The target is the PTS sugar transporter subunit IIA from Lactobacillus: MAKFTKNDIQLKVEASDCFDAIQKSADLLIASNAITENYVKEIFATYKKFGPYFVIAPGIALAHSRPSKSVRHKAISLITLKSPINFGNKENDPVFIVCVIASTNGNDHIALLKQLGQFLGIRNNIEFLKRAEGQKDVCKIVTLLNKKWEE

The starting design is a 64-residue minibinder: SRDQLLRSLIIIVLDMMDDDDEYDEEDIEELEEFIEFVKKNTDGDSVDDLIKRLEEILDKLEKR

Backbone model:
């Protein structure tokens, strides 16, 4: 199971457009040495070819490319935007949650996506993310992301 | 909605998986756990087609 840290999260980020937002989320993974700048270029190339399929649910973008040697180890980042941004998906825009996922092979992303789905699939967590700011809220998000969900 | 989110996550898993990769026992367990998670948290009809594809992949991996 992957373990999120405070370095994977940044709240109330200012971004000028969808590319800037994706870059700023990816910058967390560059800083932790999980990916290189080339991975960000791969994400942008995919977007230019296929459009804003990264917008996966109301308000939520999950930017990704196929497994790549530009990824040093599997990782995921999450940022929230100070002001929501249109990514070009009329059904789900505007976006305020921007994640980047990076994987080294076809199988190392599954646990990360499950953890993210468990967290983002809870309405109260989405509502919390809309107002969250500061280091204390980052710590709470990390705790929730690392939590195992039981029925 | 939660169904929309989970449907999109399944599609991403399917897109990123590669038939040529080697999958160990931990990977198979993670796939099983992912399938169980999405089945428990979605309406049965909204993602049935995608869950069936995941289960077919799991079957192939377990027969190795």
């Amino acid at each position: 199971m992957a373990k999120f840290t405070k370095n994977d999260i940044q709240l109330k980020v200012e971004a000028s457009d969808c590319f800037d937002a994706i870059q700023k989320s990816a910058d967390l993974l560059i800083a932790s040495n999980a990916i290189t700048e080339n991975y960000v270029k791969e994400i942008f190339a995919t977007y230019k070819k296929f459009g804003p399929y990264f917008v996966i649910a109301p308000g939520i973008a999950l930017a990704h490319s196929r497994p790549s040697k530009s990824v040093r180890h599997k990782a995921i980042s999450l940022i929230t935007l100070k002001s929501p941004i249109n990514f070009g998906n009329k059904e789900n825009d505007p976006v305020f949650i921007v994640c980047v996922i990076a994987s080294t092979n076809g199988n190392d992303h599954i646990a990360l996506l499950k953890q993210l789905g468990q967290f983002l699939g809870i309405r109260n967590n989405i509502e919390f993310l809309k107002r969250a700011e500061g280091q204390k809220d980052v710590c709470k998000i990390v705790t929730l992301l690392n939590k195992k969900w039981e029925e | 909605s939660r169904d929309q989110l989970l449907r999109s996550l399944i599609i991403i898993v399917l897109d990123m998986m590669d038939d040529d990769d080697e999958y160990d026992e931990e990977d198979i367990e993670e796939l099983e756990e992912f399938i169980e998670f999405v089945k428990k948290n979605t309406d049965g009809d909204s993602v049935d087609d995608l869950i069936k594809r995941l289960e077919e992949i799991l079957d192939k991996l377990e027969k190795r």

The site spans a helical stretch of the target, from G106 to G121, and neighboring loops carrying I56, A57, H64 and R66. The binder's first helix lies across both, while its second runs along target N107, I110 and K114. All structures here are modeled, so read every effect on binding as a prediction. Each design is compared with the template, the best sequence so far.

With I11Y and D27T in place, the target is predicted to be engaged better than by the starting design. Binder position 11 makes no steady contact with either side chain. D27 hydrogen-bonds to target N107, whereas T27 bonds to that residue's backbone and nestles against both G106 and N107. A compact, neutral side chain may suit this spot, although the substitutions are not tested apart. Both enter the template.

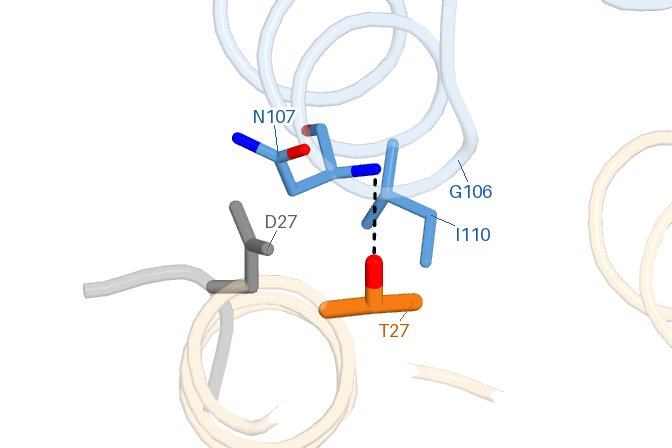
D27T beside target G106, N107 and I110, with the old side chain gray, the new one orange and the target's residues blue. Only one of the repeated predictions is pictured each time, with dashes for its possible hydrogen bonds; the text goes by what most predictions agree on, which may be fewer bonds.

Predicted affinity falls sharply after S8V and M16V. In the first helix, V8 still touches target I56 but has no hydroxyl to bond to its backbone. M16 spreads over target P67, G106, H109 and I110, while the shorter V16 reaches only H109. Either loss could account for the drop, and the template stands.

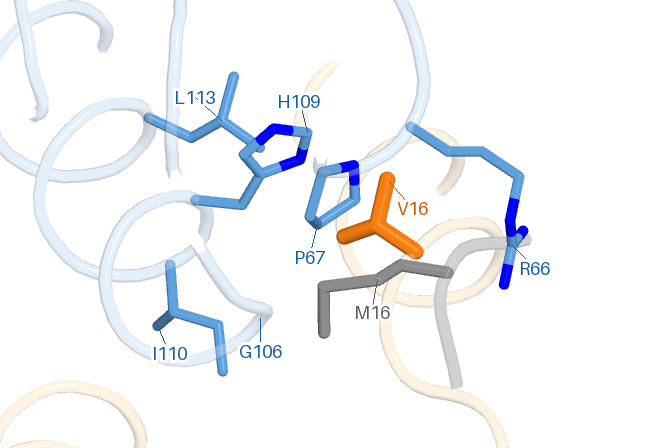
M16V with target R66, P67, G106, H109 and I110.

The L9M, E36A and F37L variant weakens modeled binding. M9 sits more firmly on target L113 and G117 than L9 does, and position 36 stays out of contact. In the second helix, however, L37 gives up the ring's contacts with target G117 and Q118, keeping K114 and picking up W149. Glycine leaves a flat patch on a helix, which an aromatic ring probably covers better. None is kept.

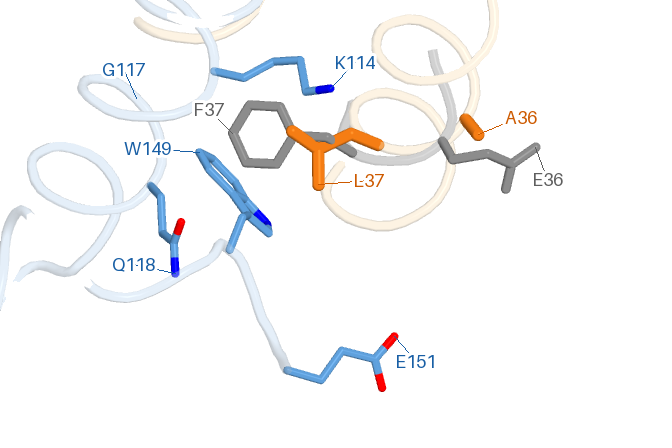
F37L and E36A near target K114, G117, Q118 and W149.

Carrying E30M and L31R, the binder is expected to engage the target far less well. The model cannot place it reliably, so there are no new contacts to read. In the template, E30 lies against target N107, I110 and A111, and L31 just grazes I110. Arginine at 31 may put a charge where the binder needs hydrophobic packing, but that is conjecture.

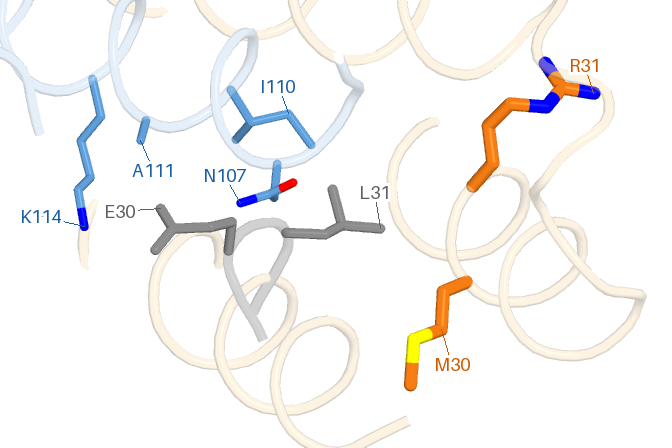
E30M and L31R laid onto the template's pose, with target N107, I110, A111 and K114.

Computed affinity is much lower after L5V and S8T. L5, near the start of the first helix, touches target I56, A57 and L120, but V5 retains only L120. T8 preserves the hydrogen bond to the I56 backbone, so the shortened side chain at 5 is the more visible problem. Both new residues are also beta-branched, which helices tend to dislike.

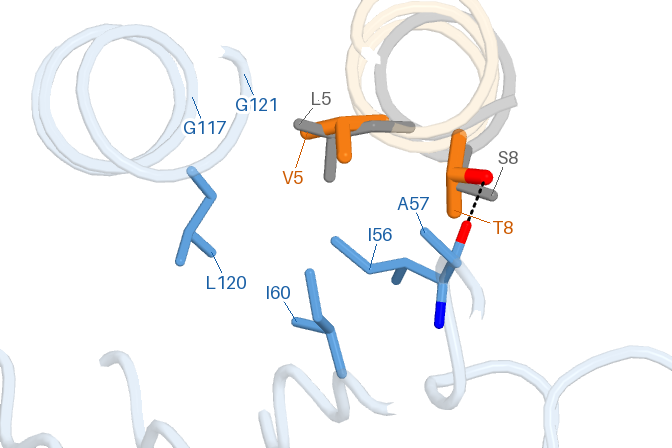
L5V and S8T with target I56, A57, G117 and L120.

Combining V13G with E30A greatly reduces predicted binding. G13 gains a backbone hydrogen bond to target H109 but loses the valine's contact with I110, and A30 only brushes target I110 and A111. Binder M16 also slips off G106 and I110. Besides thinning the interface, a glycine may loosen the first helix.

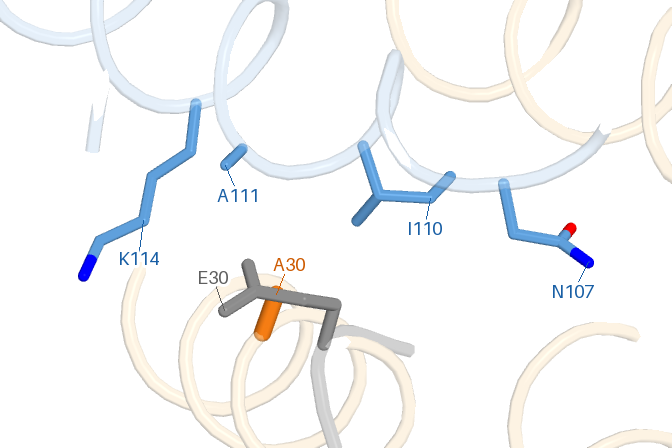
E30A with target N107, I110, A111 and K114.

With L9S and M16W, modeled engagement is far worse than the template's. S9 keeps just a trace of the leucine's already light contact, at target L113. W16 leaves target P67, G106 and I110 for H64, R66 and L113, still touching H109, and the salt bridge from binder D19 to target R66 disappears. The indole may fit poorly where methionine lies, or serine may be too polar for the hydrophobic surroundings of position 9.

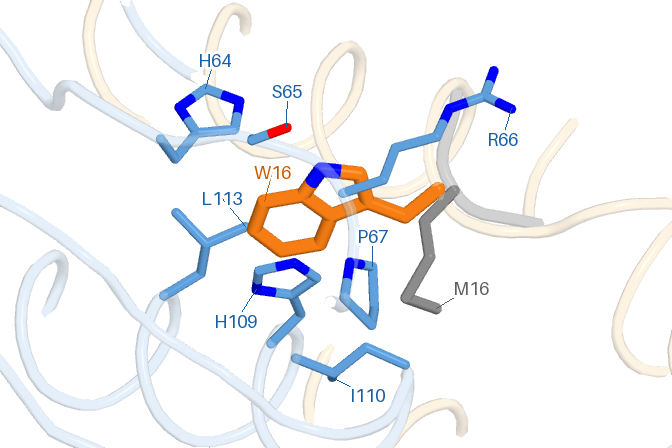
M16W with target H64, R66, P67, H109, I110 and L113.

Predicted affinity improves after Q4I and E30S. I4 trades the glutamine's hydrogen bond to target N92 for nonpolar contact with P58, while still touching A57. S30 lets go of target A111 but stays against N107 and I110, now with a hydrogen bond to N107. A hydrophobic group against alanine and proline makes chemical sense, as does a small residue where the helices meet. Both are carried forward.

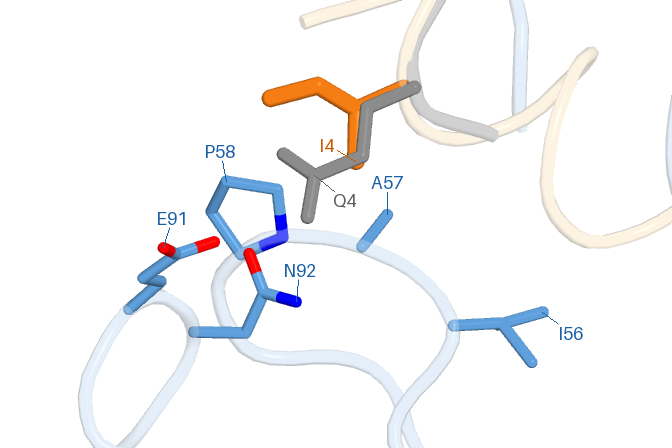
Q4I with target A57, P58 and N92.

Together, M16Y, E33S and F37W strengthen computed binding. Y16 keeps the methionine's contacts with target P67, G106 and H109, gives up I110, and adds a backbone hydrogen bond to R66. S33 replaces a salt bridge to target K114 with a hydrogen bond. W37 covers K114, G117 and Q118, as phenylalanine does, with a broader ring. The aromatic surfaces plausibly help, though the credit cannot be divided. All three join the template.

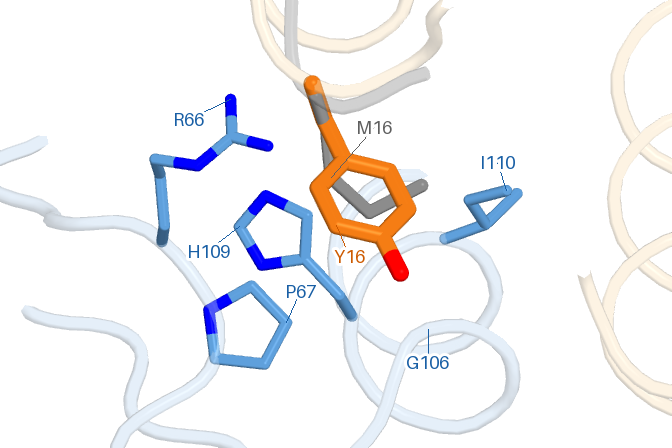
M16Y with target R66, P67, G106, H109 and I110.

With I12L and W37L, the target is predicted to be held much more weakly. In the first helix, L12 keeps the isoleucine's contacts with target H64 and L113 and adds Y53, so nothing obvious is lost there. L37 again leaves target G117 and touches W149. That repeat points to a need for a ring at 37, without excluding a cost from the changed shape at 12.

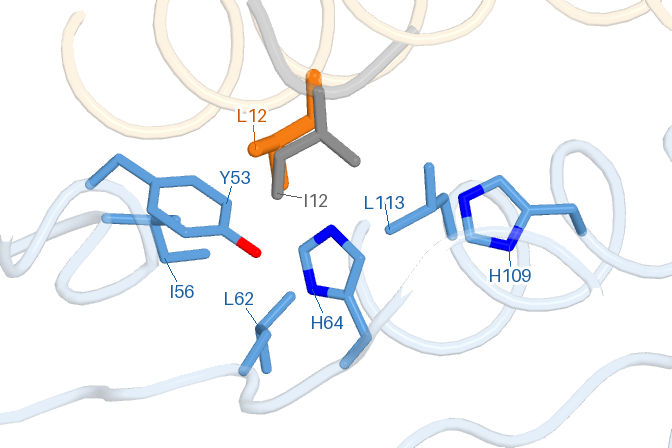
I12L with target Y53, H64 and L113.

Expected affinity is essentially unchanged after Y23V and L58Y. Binder position 23 is in a loop and 58 is in the third helix, and neither touches the target steadily before or after, which probably explains the indifference. The template stays.

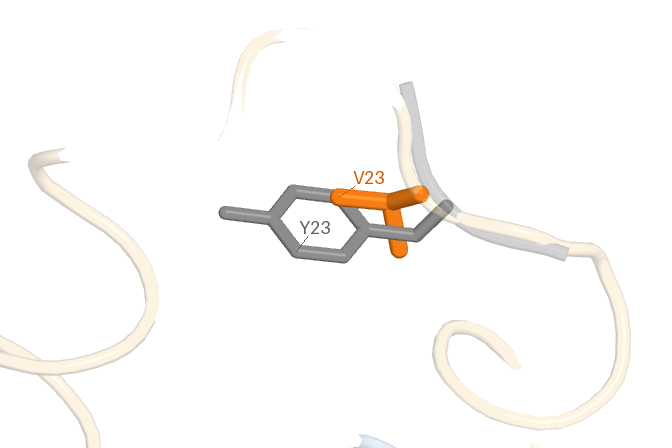
Y23V, with no target residue close enough to be drawn.

The L5V and F34G variant cuts predicted binding severely, and no trustworthy arrangement of the complex emerges. In the template, L5 meets target I56, A57, G117 and L120, while F34 rests on I110 and K114. Trimming both presumably strips hydrophobic surface from both interface helices, and glycine may destabilize the second.

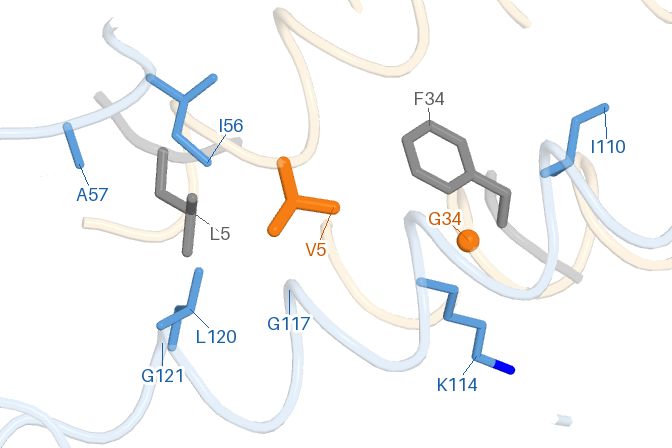
L5V and F34G laid onto the template's pose, with target I56, A57, I110, K114, G117 and L120.

With R2K and E26A, modeled engagement is about as good as the template's. K2 leans on target G121 where R2 hydrogen-bonds to its backbone, and A26 touches target N107 just as E26 does. Neither that bond nor the glutamate's charge seems essential. The substitutions are not adopted.

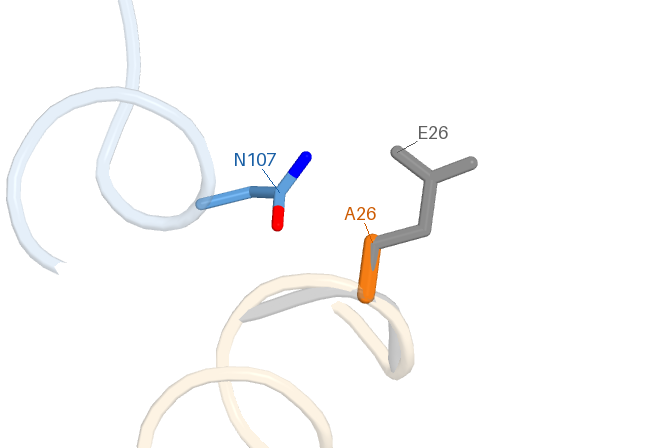
E26A beside target N107.

Computed affinity stays about level after E26P, S30A and K60R. P26 still meets target N107, and binder position 60, in the third helix, remains out of contact. A30 loses the hydrogen bond to N107 but touches both N107 and I110, so the hydroxyl looks dispensable. This also makes V13G the likelier cause of the earlier drop with E30A, although the template has changed since. None is retained.

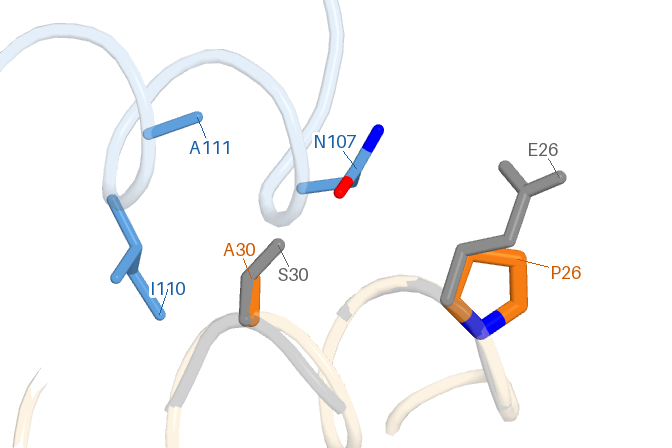
S30A and E26P with target N107, I110 and A111.

Pairing S30I with F34R leaves predicted binding far weaker, with the binder's placement too uncertain to interpret. These positions are a helical turn apart, and both contact target I110 in the template. Isoleucine may crowd the serine's space, while arginine would bring a charge against hydrophobic I110 and positive K114.

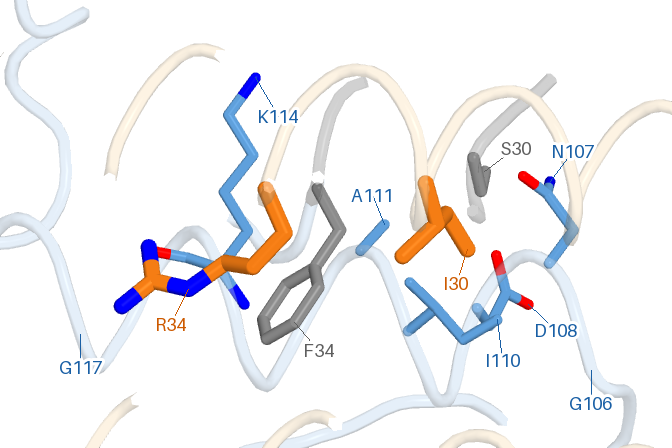
S30I and F34R laid onto the template's pose, with target N107, I110, A111 and K114.

With L5M and S30N, the target is expected to be engaged less well. M5 keeps target A57, G117 and L120 and reaches G121, but loses I56. N30 hydrogen-bonds to both the side chain and backbone of target N107, while binder T27 comes away from G106. The added polar contact evidently does not compensate, and the loss of I56, also seen with valine at 5, may matter more.

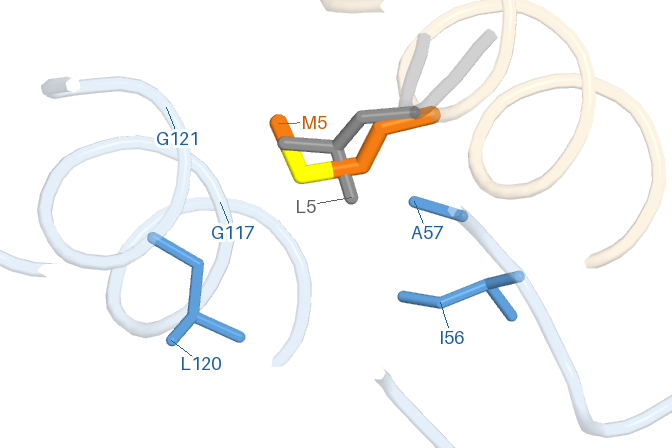
L5M with target I56, A57, G117, L120 and G121.

The best design overall carries Q4I, I11Y, M16Y, D27T, E30S, E33S and F37W. It is predicted to bind far better than the start, with a confidently modeled interface: SRDILLRSLIYIVLDYMDDDDEYDEETIESLESFIEWVKKNTDGDSVDDLIKRLEEILDKLEKR

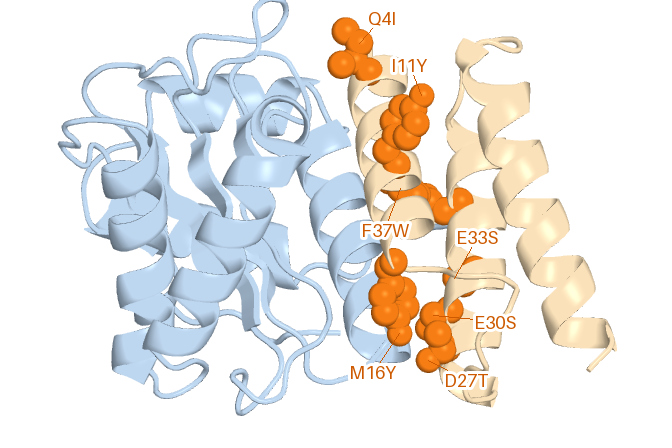
The final complex, with the target pale blue, the binder pale orange and the side chains that differ from the start as orange spheres.

The predictions favor a largely hydrophobic face on two binder helices, edged with small polar residues, though every inference rests on substitutions made in combination. On the first helix, they favor isoleucine at 4 against target P58, leucine at 5 reaching I56 and L120, serine at 8 bonding to the I56 backbone, isoleucine at 12 against H64 and L113, and tyrosine at 16 over P67, G106 and H109. On the second, they favor threonine at 27 and serine or alanine at 30 beside target N107, serine at 33 near K114, phenylalanine at 34 on I110, and an aromatic ring at 37 across G117. Binder positions 2, 23, 26, 58 and 60 appear tolerant. The changes to avoid are those found in the designs predicted to be weaker: shortening 5, 16 or 37, tryptophan at 16, serine at 9, glycine at 13 or 34, and arginine at 31 or 34.